An arginine stands midway along this site on a TlpA family protein disulfide reductase, between a threonine and glycine loop and a helix carrying tyrosine, leucine and valine. The binder is a 69-residue minibinder of three helices. All structures and binding effects described here are predicted by computation, and none has been measured.

Target sequence: MPQAPLTIEPRRAHPSRRRLLAYLSASAVALPGLLQAATPGSSELPELEGTASNGQRIRLDALRGQVVLVFYWSTGCAVCRDTMRELRANLAGWKDQPFTLLGVNMDANLQDFLTYEKLVAQTVPGSPRFVSVSAFGPGFRDTMGRPEQLPGGCLIDKQGRLVERYAGRIPPATWDRIADLL

Starting binder sequence: MDERRYEFIDEYRRRARRLAEAGEHAEEAREGLRLLDELQAKVERGEPAREARVALLRYELEHPEVFAR

Here is the predicted structure of the unmutated complex.
Amino acid sequence: MPQAPLTIEPRRAHPSRRRLLAYLSASAVALPGLLQAATPGSSELPELEGTASNGQRIRLDALRGQVVLVFYWSTGCAVCRDTMRELRANLAGWKDQPFTLLGVNMDANLQDFLTYEKLVAQTVPGSPRFVSVSAFGPGFRDTMGRPEQLPGGCLIDKQGRLVERYAGRIPPATWDRIADLL
Amino acid sequence: MDERRYEFIDEYRRRARRLAEAGEHAEEAREGLRLLDELQAKVERGEPAREARVALLRYELEHPEVFAR
Repeated sequence: MPQAPLTIEPRRAHPSRRRLLAYLSASAVALPGLLQAATPGSSELPELEGTASNGQRIRLDALRGQVVLVFYWSTGCAVCRDTMRELRANLAGWKDQPFTLLGVNMDANLQDFLTYEKLVAQTVPGSPRFVSVSAFGPGFRDTMGRPEQLPGGCLIDKQGRLVERYAGRIPPATWDRIADLL
Repeated sequence: MDERRYEFIDEYRRRARRLAEAGEHAEEAREGLRLLDELQAKVERGEPAREARVALLRYELEHPEVFAR
């Protein structure tokens, strides 16, 4: 049951995964220029867009001028939920700064995302500066890619450049970096 | 439900017990413990646990003093 349309049709790949066991000098196997269709992120800006629980379309390119912390999470991830409480508290301390938290919810069952967002709305003050989109909702596009494990994410500067990836709870150094970029 | 999601339950349970014994938020801590026990029992018995999970998630959001790390 294929669910990864962006990876279904490699442009020019021949399946020769068997092995080119990577003699140290064997670059001919990698075809590096042709198989790296994605330009390195230093020359192209990342894209992220999707639909929030209220139906609003969210696009990373509409957030230029803001430092954006992208946070991948799911409702079953206790560390994610605990981290989100910390994130909301930190937003309150930066209420006048050009900083946005953009969540990417990874629940494959959309109802789990919607139910949790409703619980949050009923129990804590909302903030337009912390919004999540569903990775399984309509119109989702993400060129940065989810981390191997949740939580994790990316830091995007005011010009839309990806400047850091992180894994786990937000590292203290990442918070320092956010302050430097504001 | 993913069993890995429960690896923090023991930590939450220990915290709630300490708060209840100290008298700090004791009623909230005891209710949190009851909800944790109910969810865990349903999961262990293989019973439908969605309603218990939603109740615990709501309580977690309403009472961070019991569940925060």

At the outset, helix 3 of the binder makes most of the contacts. Its Val54, Leu57, Arg58, Leu61 and Glu62 lie along the target helix bearing Tyr116, Leu119, Val120 and Thr123. Binder Glu60 pairs with the target's central arginine, Arg81, and binder Arg50 with target Asp112, while binder Arg53 hydrogen-bonds to target Thr75. From helix 1, Phe8 rests on target Ala78.

Step 1 combines V54A and E62L in helix 3, and the modelled interface improves, making this the running best. Valine sat against target Leu119, whereas alanine only grazes that residue and Thr115. Leucine keeps the glutamate's contact with target Thr123. Further off, binder Arg5 gains a salt bridge to target Asp112, and binder Tyr12 meets target Ala78. A smaller residue at 54 may let the binder settle differently, but this step cannot separate the two replacements.

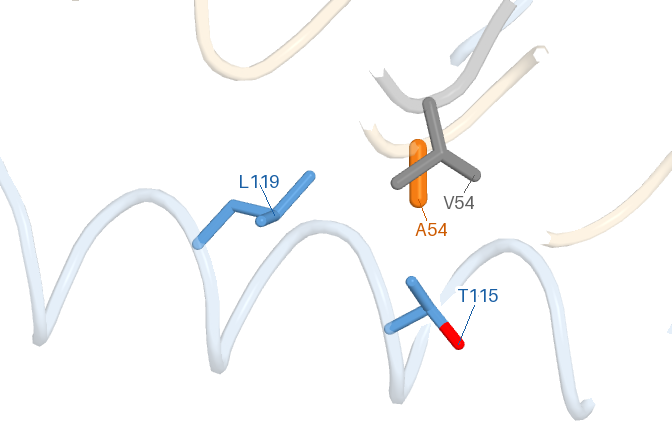
V54A beside target Thr115 and Leu119, with the old side chain in gray, the new one in orange and target residues in blue. These views use one predicted model apiece and draw its polar contacts as dashes; the text counts only contacts that most of the models share.

Step 2 brings R5W, A54W and E60V, a set strongly disfavored by the calculation. No reliable placement of the binder emerges, so only the old contacts can be read. Binder Arg5 paired with target Asp112 and binder Glu60 with target Arg81, and neither new side chain can form a salt bridge. Tryptophan also adds great bulk at 54, facing target Leu119. Any of these changes could be responsible.

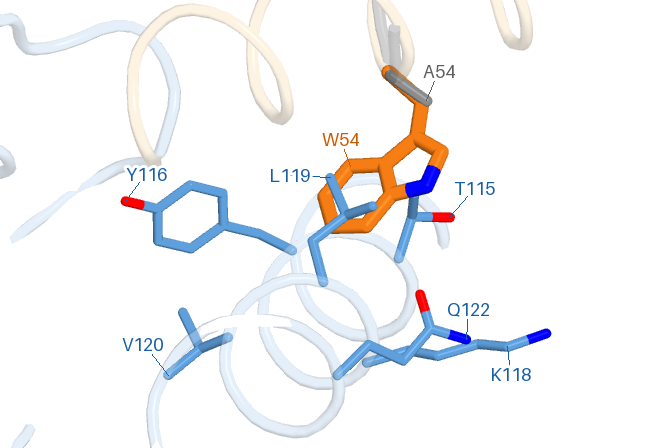
A54W laid onto the earlier pose, among target Thr115, Tyr116, Lys118, Leu119, Val120 and Gln122.

In step 3, R53K in helix 3 is predicted to be tolerated, with no gain, so arginine stays. Lysine preserves the hydrogen bond to target Thr75 and leans against it, but lacks the arginine's salt bridge to target Asp112. Binder Phe8 and Glu60 also lose packing against target Gly76 and Arg81, respectively. A long, positive hydrogen-bond donor seems sufficient here.

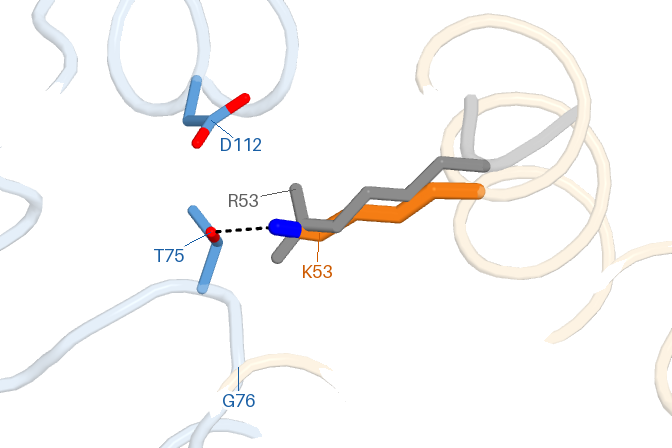
R53K with target Thr75, Gly76 and Asp112.

With R58M in step 4, the modelled interface deteriorates sharply. The helix 3 arginine lay against target Leu119, and methionine might seem a natural partner for leucine, yet the variant has no dependable bound arrangement. The old contact does not explain so large an effect.

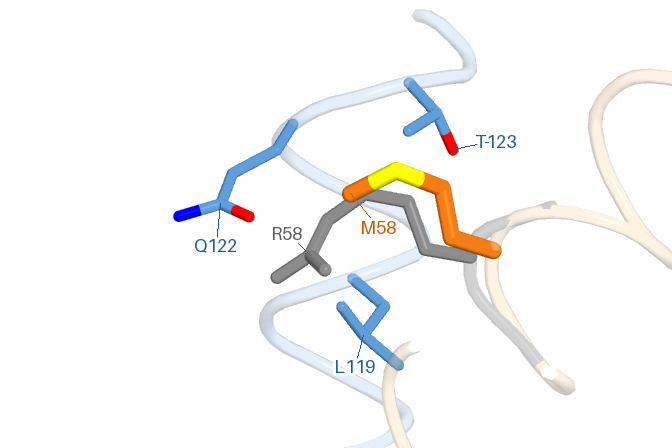
R58M superimposed on the earlier pose, near target Leu119, Gln122 and Thr123.

Step 5, L57Y, underperforms in silico. Like leucine, the tyrosine in helix 3 touches target Arg81 and Tyr116, and it reaches further to hydrogen-bond with the backbone of Thr75. The binder shifts, however: its Arg53 loses target Thr75, its Arg5 and Arg53 both lose target Asp112, and its Arg15 approaches the like charge of target Arg169. Accommodating the larger ring probably costs more than the new bond returns.

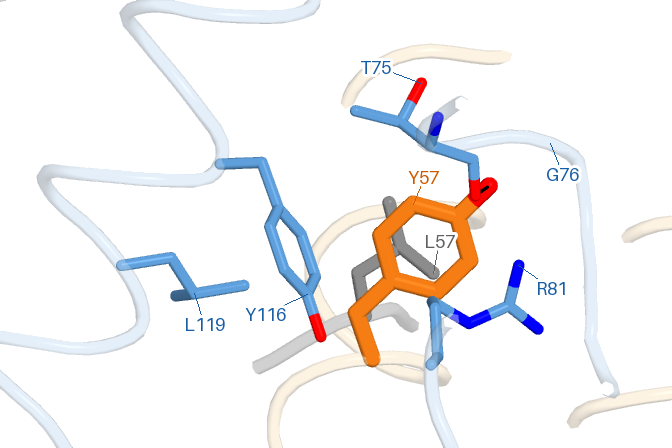
L57Y amid target Thr75, Gly76, Arg81, Tyr116 and Leu119.

Step 6 tries R58N, which leaves the prediction essentially unchanged and is not kept. Asparagine still contacts target Leu119. Binder Glu7 and Phe8 gain contacts with target Gly76, while binder Tyr12 loses a hydrogen bond to target Arg81. Position 58 apparently needs neither the charge nor the length of arginine. Given the methionine result, polarity may be what matters.

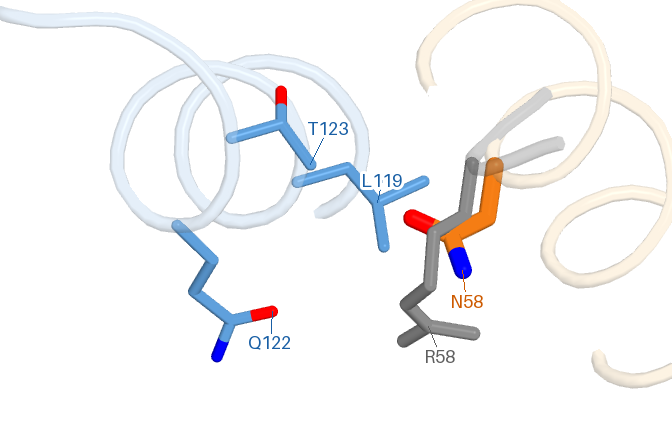
R58N alongside target Leu119, Gln122 and Thr123.

The replacement in step 7, A26V, is favored by the calculation and joins the running best. The position lies in helix 2, where neither alanine nor valine makes lasting contact with the target. The only new contact is between binder Glu7 and target Gly76. Valine might adjust how the binder's helices fit together, but the contacts do not establish a cause.

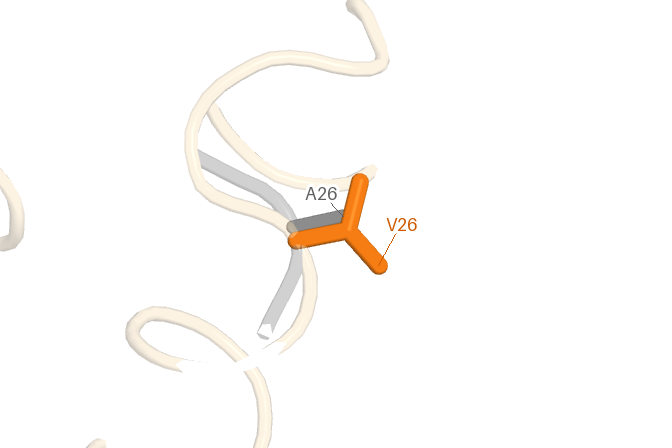
A26V, with no target residue near enough to draw.

Step 8 pairs A54L with F67V and is predicted to be severely damaging. Leucine presses on target Thr115, which alanine only brushed, and valine in the C-terminal loop gives up the phenylalanine's faint contact with target Asp82. Binder Arg50 gains a salt bridge to target Asp112, but in helix 1, Glu7 and Phe8 leave target Gly76, and Phe8 also leaves target Arg81. Bulk at 54 may lever that helix away, consistent with steps 1 and 2, though F67V could contribute.

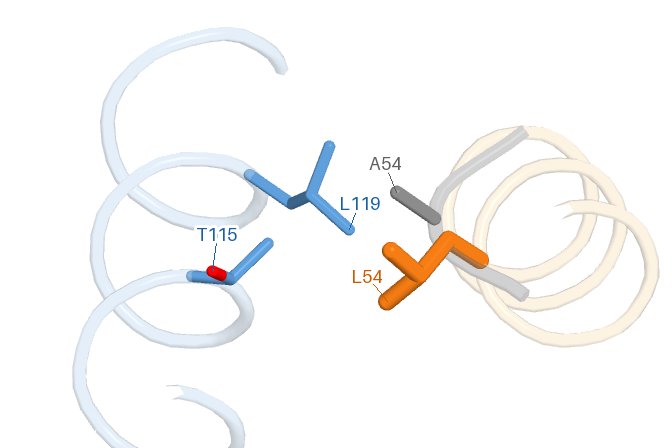
A54L facing target Thr115 and Leu119.

A20V, in step 9, makes no appreciable difference in silico, and alanine is retained. Neither side chain at this helix 1 position engages the target. Binder Arg58 picks up a hydrogen bond to target Gln122 while binder Leu57 loses touch with target Arg81, changes that may offset each other.

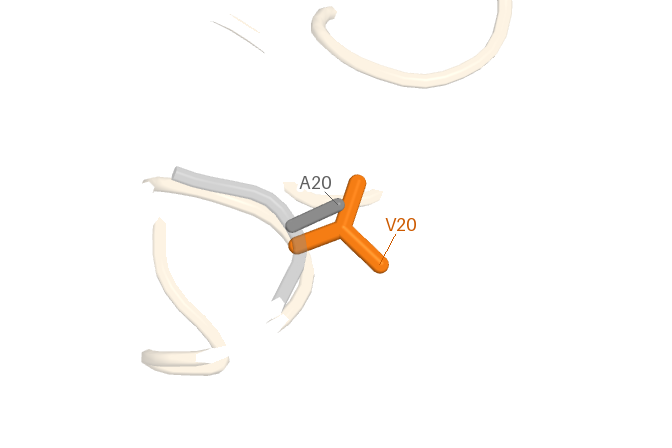
A20V, with no target residue within drawing distance.

Step 10 introduces A68P in the C-terminal loop, and the calculation disfavors it. Proline skims target Asp82, where alanine had no stable contact. Neighboring binder Arg69 now lies on that aspartate but also near the positive target Arg85. Meanwhile binder Arg15 loses its salt bridge to Asp82, and binder Glu7 leaves target Gly76. A stiffer tail plausibly forces a poorer arrangement of charges.

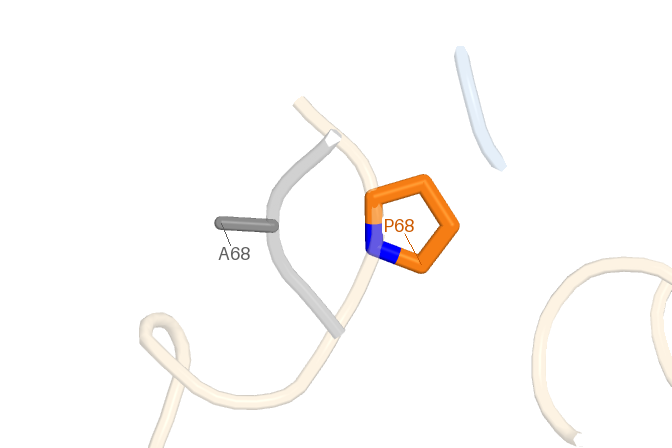
A68P, with the old binder laid onto the new pose and no target residue close enough to show.

In step 11, R15Y and E60Q together underperform in silico by a wide margin. Tyrosine in helix 1 finds nothing to replace the arginine's salt bridge with target Asp82. In helix 3, glutamate had paired with target Arg81 and Arg85, whereas glutamine offers only a hydrogen bond to Arg81. Binder Arg5 also parts from target Asp112, and binder Phe8 from Arg81. Lost charge complementarity is the likely cause, although each replacement's share is unknown.

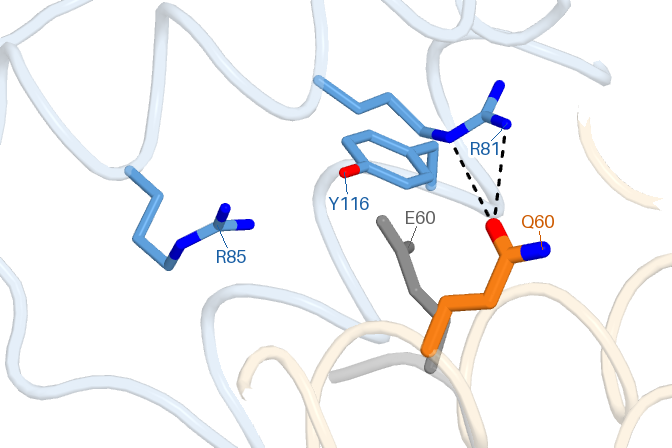
E60Q with target Arg81, Arg85 and Tyr116.

Step 12 makes D2M, L61V and P64E, and the modelled interface deteriorates greatly, leaving no trustworthy pose. Binder Asp2 had no regular partner, but Leu61 nestled among target Tyr116, Leu119 and Val120, and Pro64, just beyond helix 3, rested on target Arg85. Valine may be too short for that hydrophobic patch, and removing proline may loosen the loop. The effects cannot be told apart.

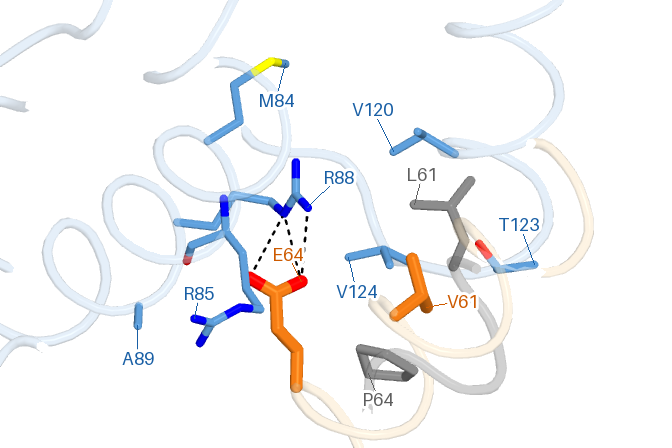
L61V and P64E with target Met84, Arg85, Arg88, Ala89, Val120, Thr123 and Val124.

Step 13 groups D10P, L56F and V66A, and the variant outperforms the running best in silico, so all three carry forward. They sit in helix 1, helix 3 and the C-terminal loop, respectively, and none holds a target contact before or after. Elsewhere, binder Phe8 gains a backbone-to-backbone hydrogen bond with target Gly76, and binder Arg53 settles against target Asp112. The benefit looks indirect and cannot be assigned to one replacement. Proline usually disturbs a helix, so its presence here makes a poor general rule.

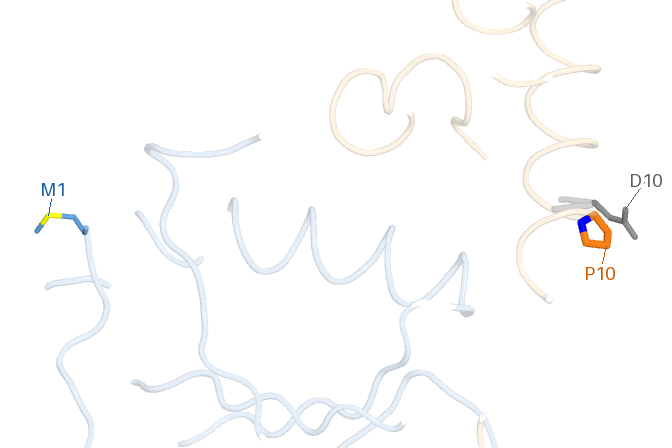
D10P with the target's Met1.

R53I, in step 14, is predicted to be damaging. Arginine hydrogen-bonded to target Thr75 and formed a salt bridge with target Asp112. Isoleucine can do neither and finds no lasting contact, and binder Glu7 and Phe8 lose their hold on target Gly76 as well. Taken with the tolerated lysine, this suggests that position 53 needs reach and a polar, probably positive, tip.

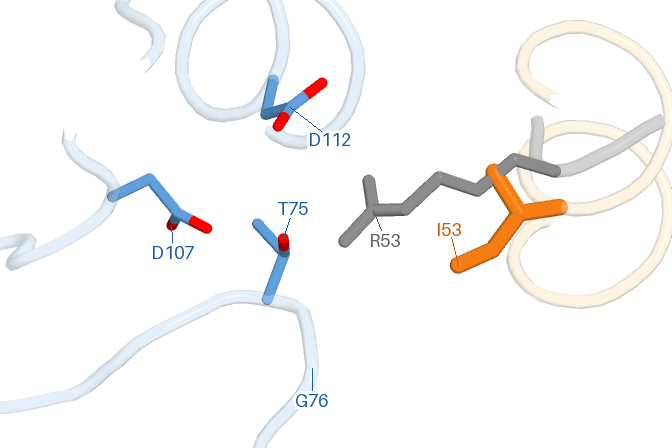
R53I near target Thr75, Gly76, Asp107 and Asp112.

Step 15 alters the N-terminal loop with D2E and R5Y, a pair disfavored by the calculation. Glutamate avoids the aspartate's like-charge approach to target Asp107. Tyrosine trades the arginine's contact with target Asn109 and salbridge to Asp112 for packing on target Thr75 and Gly76 and a hydrogen bond to Thr75. Binder Glu7 and Phe8 lose Gly76, so the ring may compete with helix 1 for that loop, though its effect is not isolated.

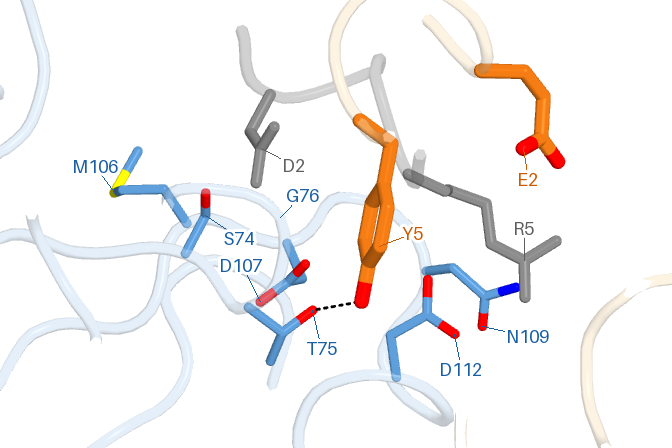
R5Y and D2E among target residues including Thr75, Gly76, Asp107, Asn109 and Asp112.

In step 16, L62E restores the starting residue and is predicted to be neutral, so leucine remains. Both side chains lie against target Thr123. This hints that V54A supplied the gain in step 1, although the rest of the binder has changed since then.

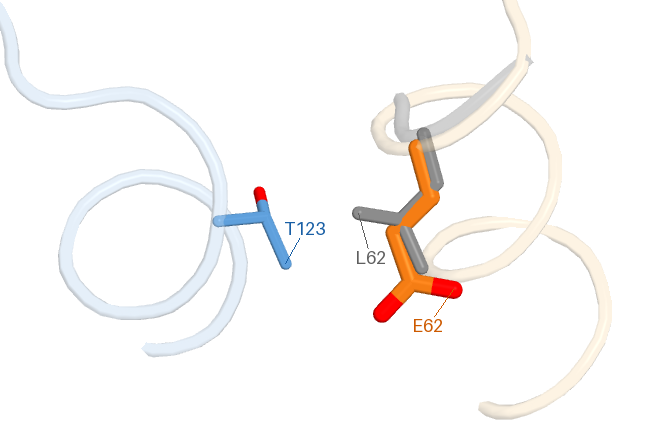
L62E next to target Thr123.

Step 17, L62M, comes out about level in the calculation and is not adopted. Methionine keeps the leucine's contact with target Thr123, while binder Tyr12 loses its packing against target Arg81. With glutamate, leucine and methionine all accepted, position 62 seems fairly indifferent to side-chain chemistry.

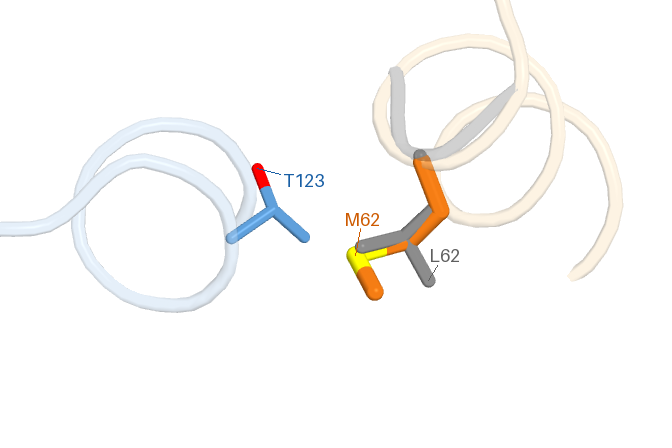
L62M next to target Thr123.

The best design overall is that of step 13, which carries D10P, A26V, V54A, L56F, E62L and V66A. It far outperforms the starting binder in silico, and its interface is predicted with confidence.

Final binder sequence: MDERRYEFIPEYRRRARRLAEAGEHVEEAREGLRLLDELQAKVERGEPAREARAAFLRYELLHPEAFAR

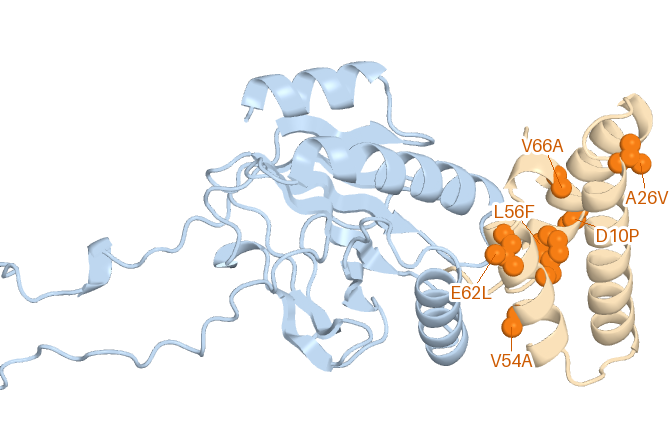
The final complex, with the target in pale blue, the binder in pale orange and side chains that differ from the start as orange spheres.

For this target, the predictions favor a compact hydrophobic contact flanked by matched charges. Binder Leu57 and Leu61 cover the patch formed by target Tyr116, Leu119 and Val120, with a small residue apparently preferred at binder position 54. Around them, binder Glu60 meets target Arg81 and Arg85, binder Arg15 meets target Asp82, and binder Arg5 meets target Asp112, though these pairs were altered only alongside other replacements. Position 53 is best served by arginine or lysine reaching target Thr75. Helix 1 lies close against the target, with its Glu7 and Phe8 on target Gly76 and its Tyr12 on target Ala78 and Arg81. Position 58 appears to prefer a polar side chain, position 62 is permissive, and residues outside the interface can also help.

The predictions argue against tyrosine at binder position 57, isoleucine at 53, methionine at 58 and proline at 68. On the less direct evidence of combined replacements, they also discourage adding bulk at 54, shortening Leu61 and removing the charged partners. A new local contact tends to be a poor bargain in these models when it displaces the existing salt bridges or draws helix 1 away from the target's loop.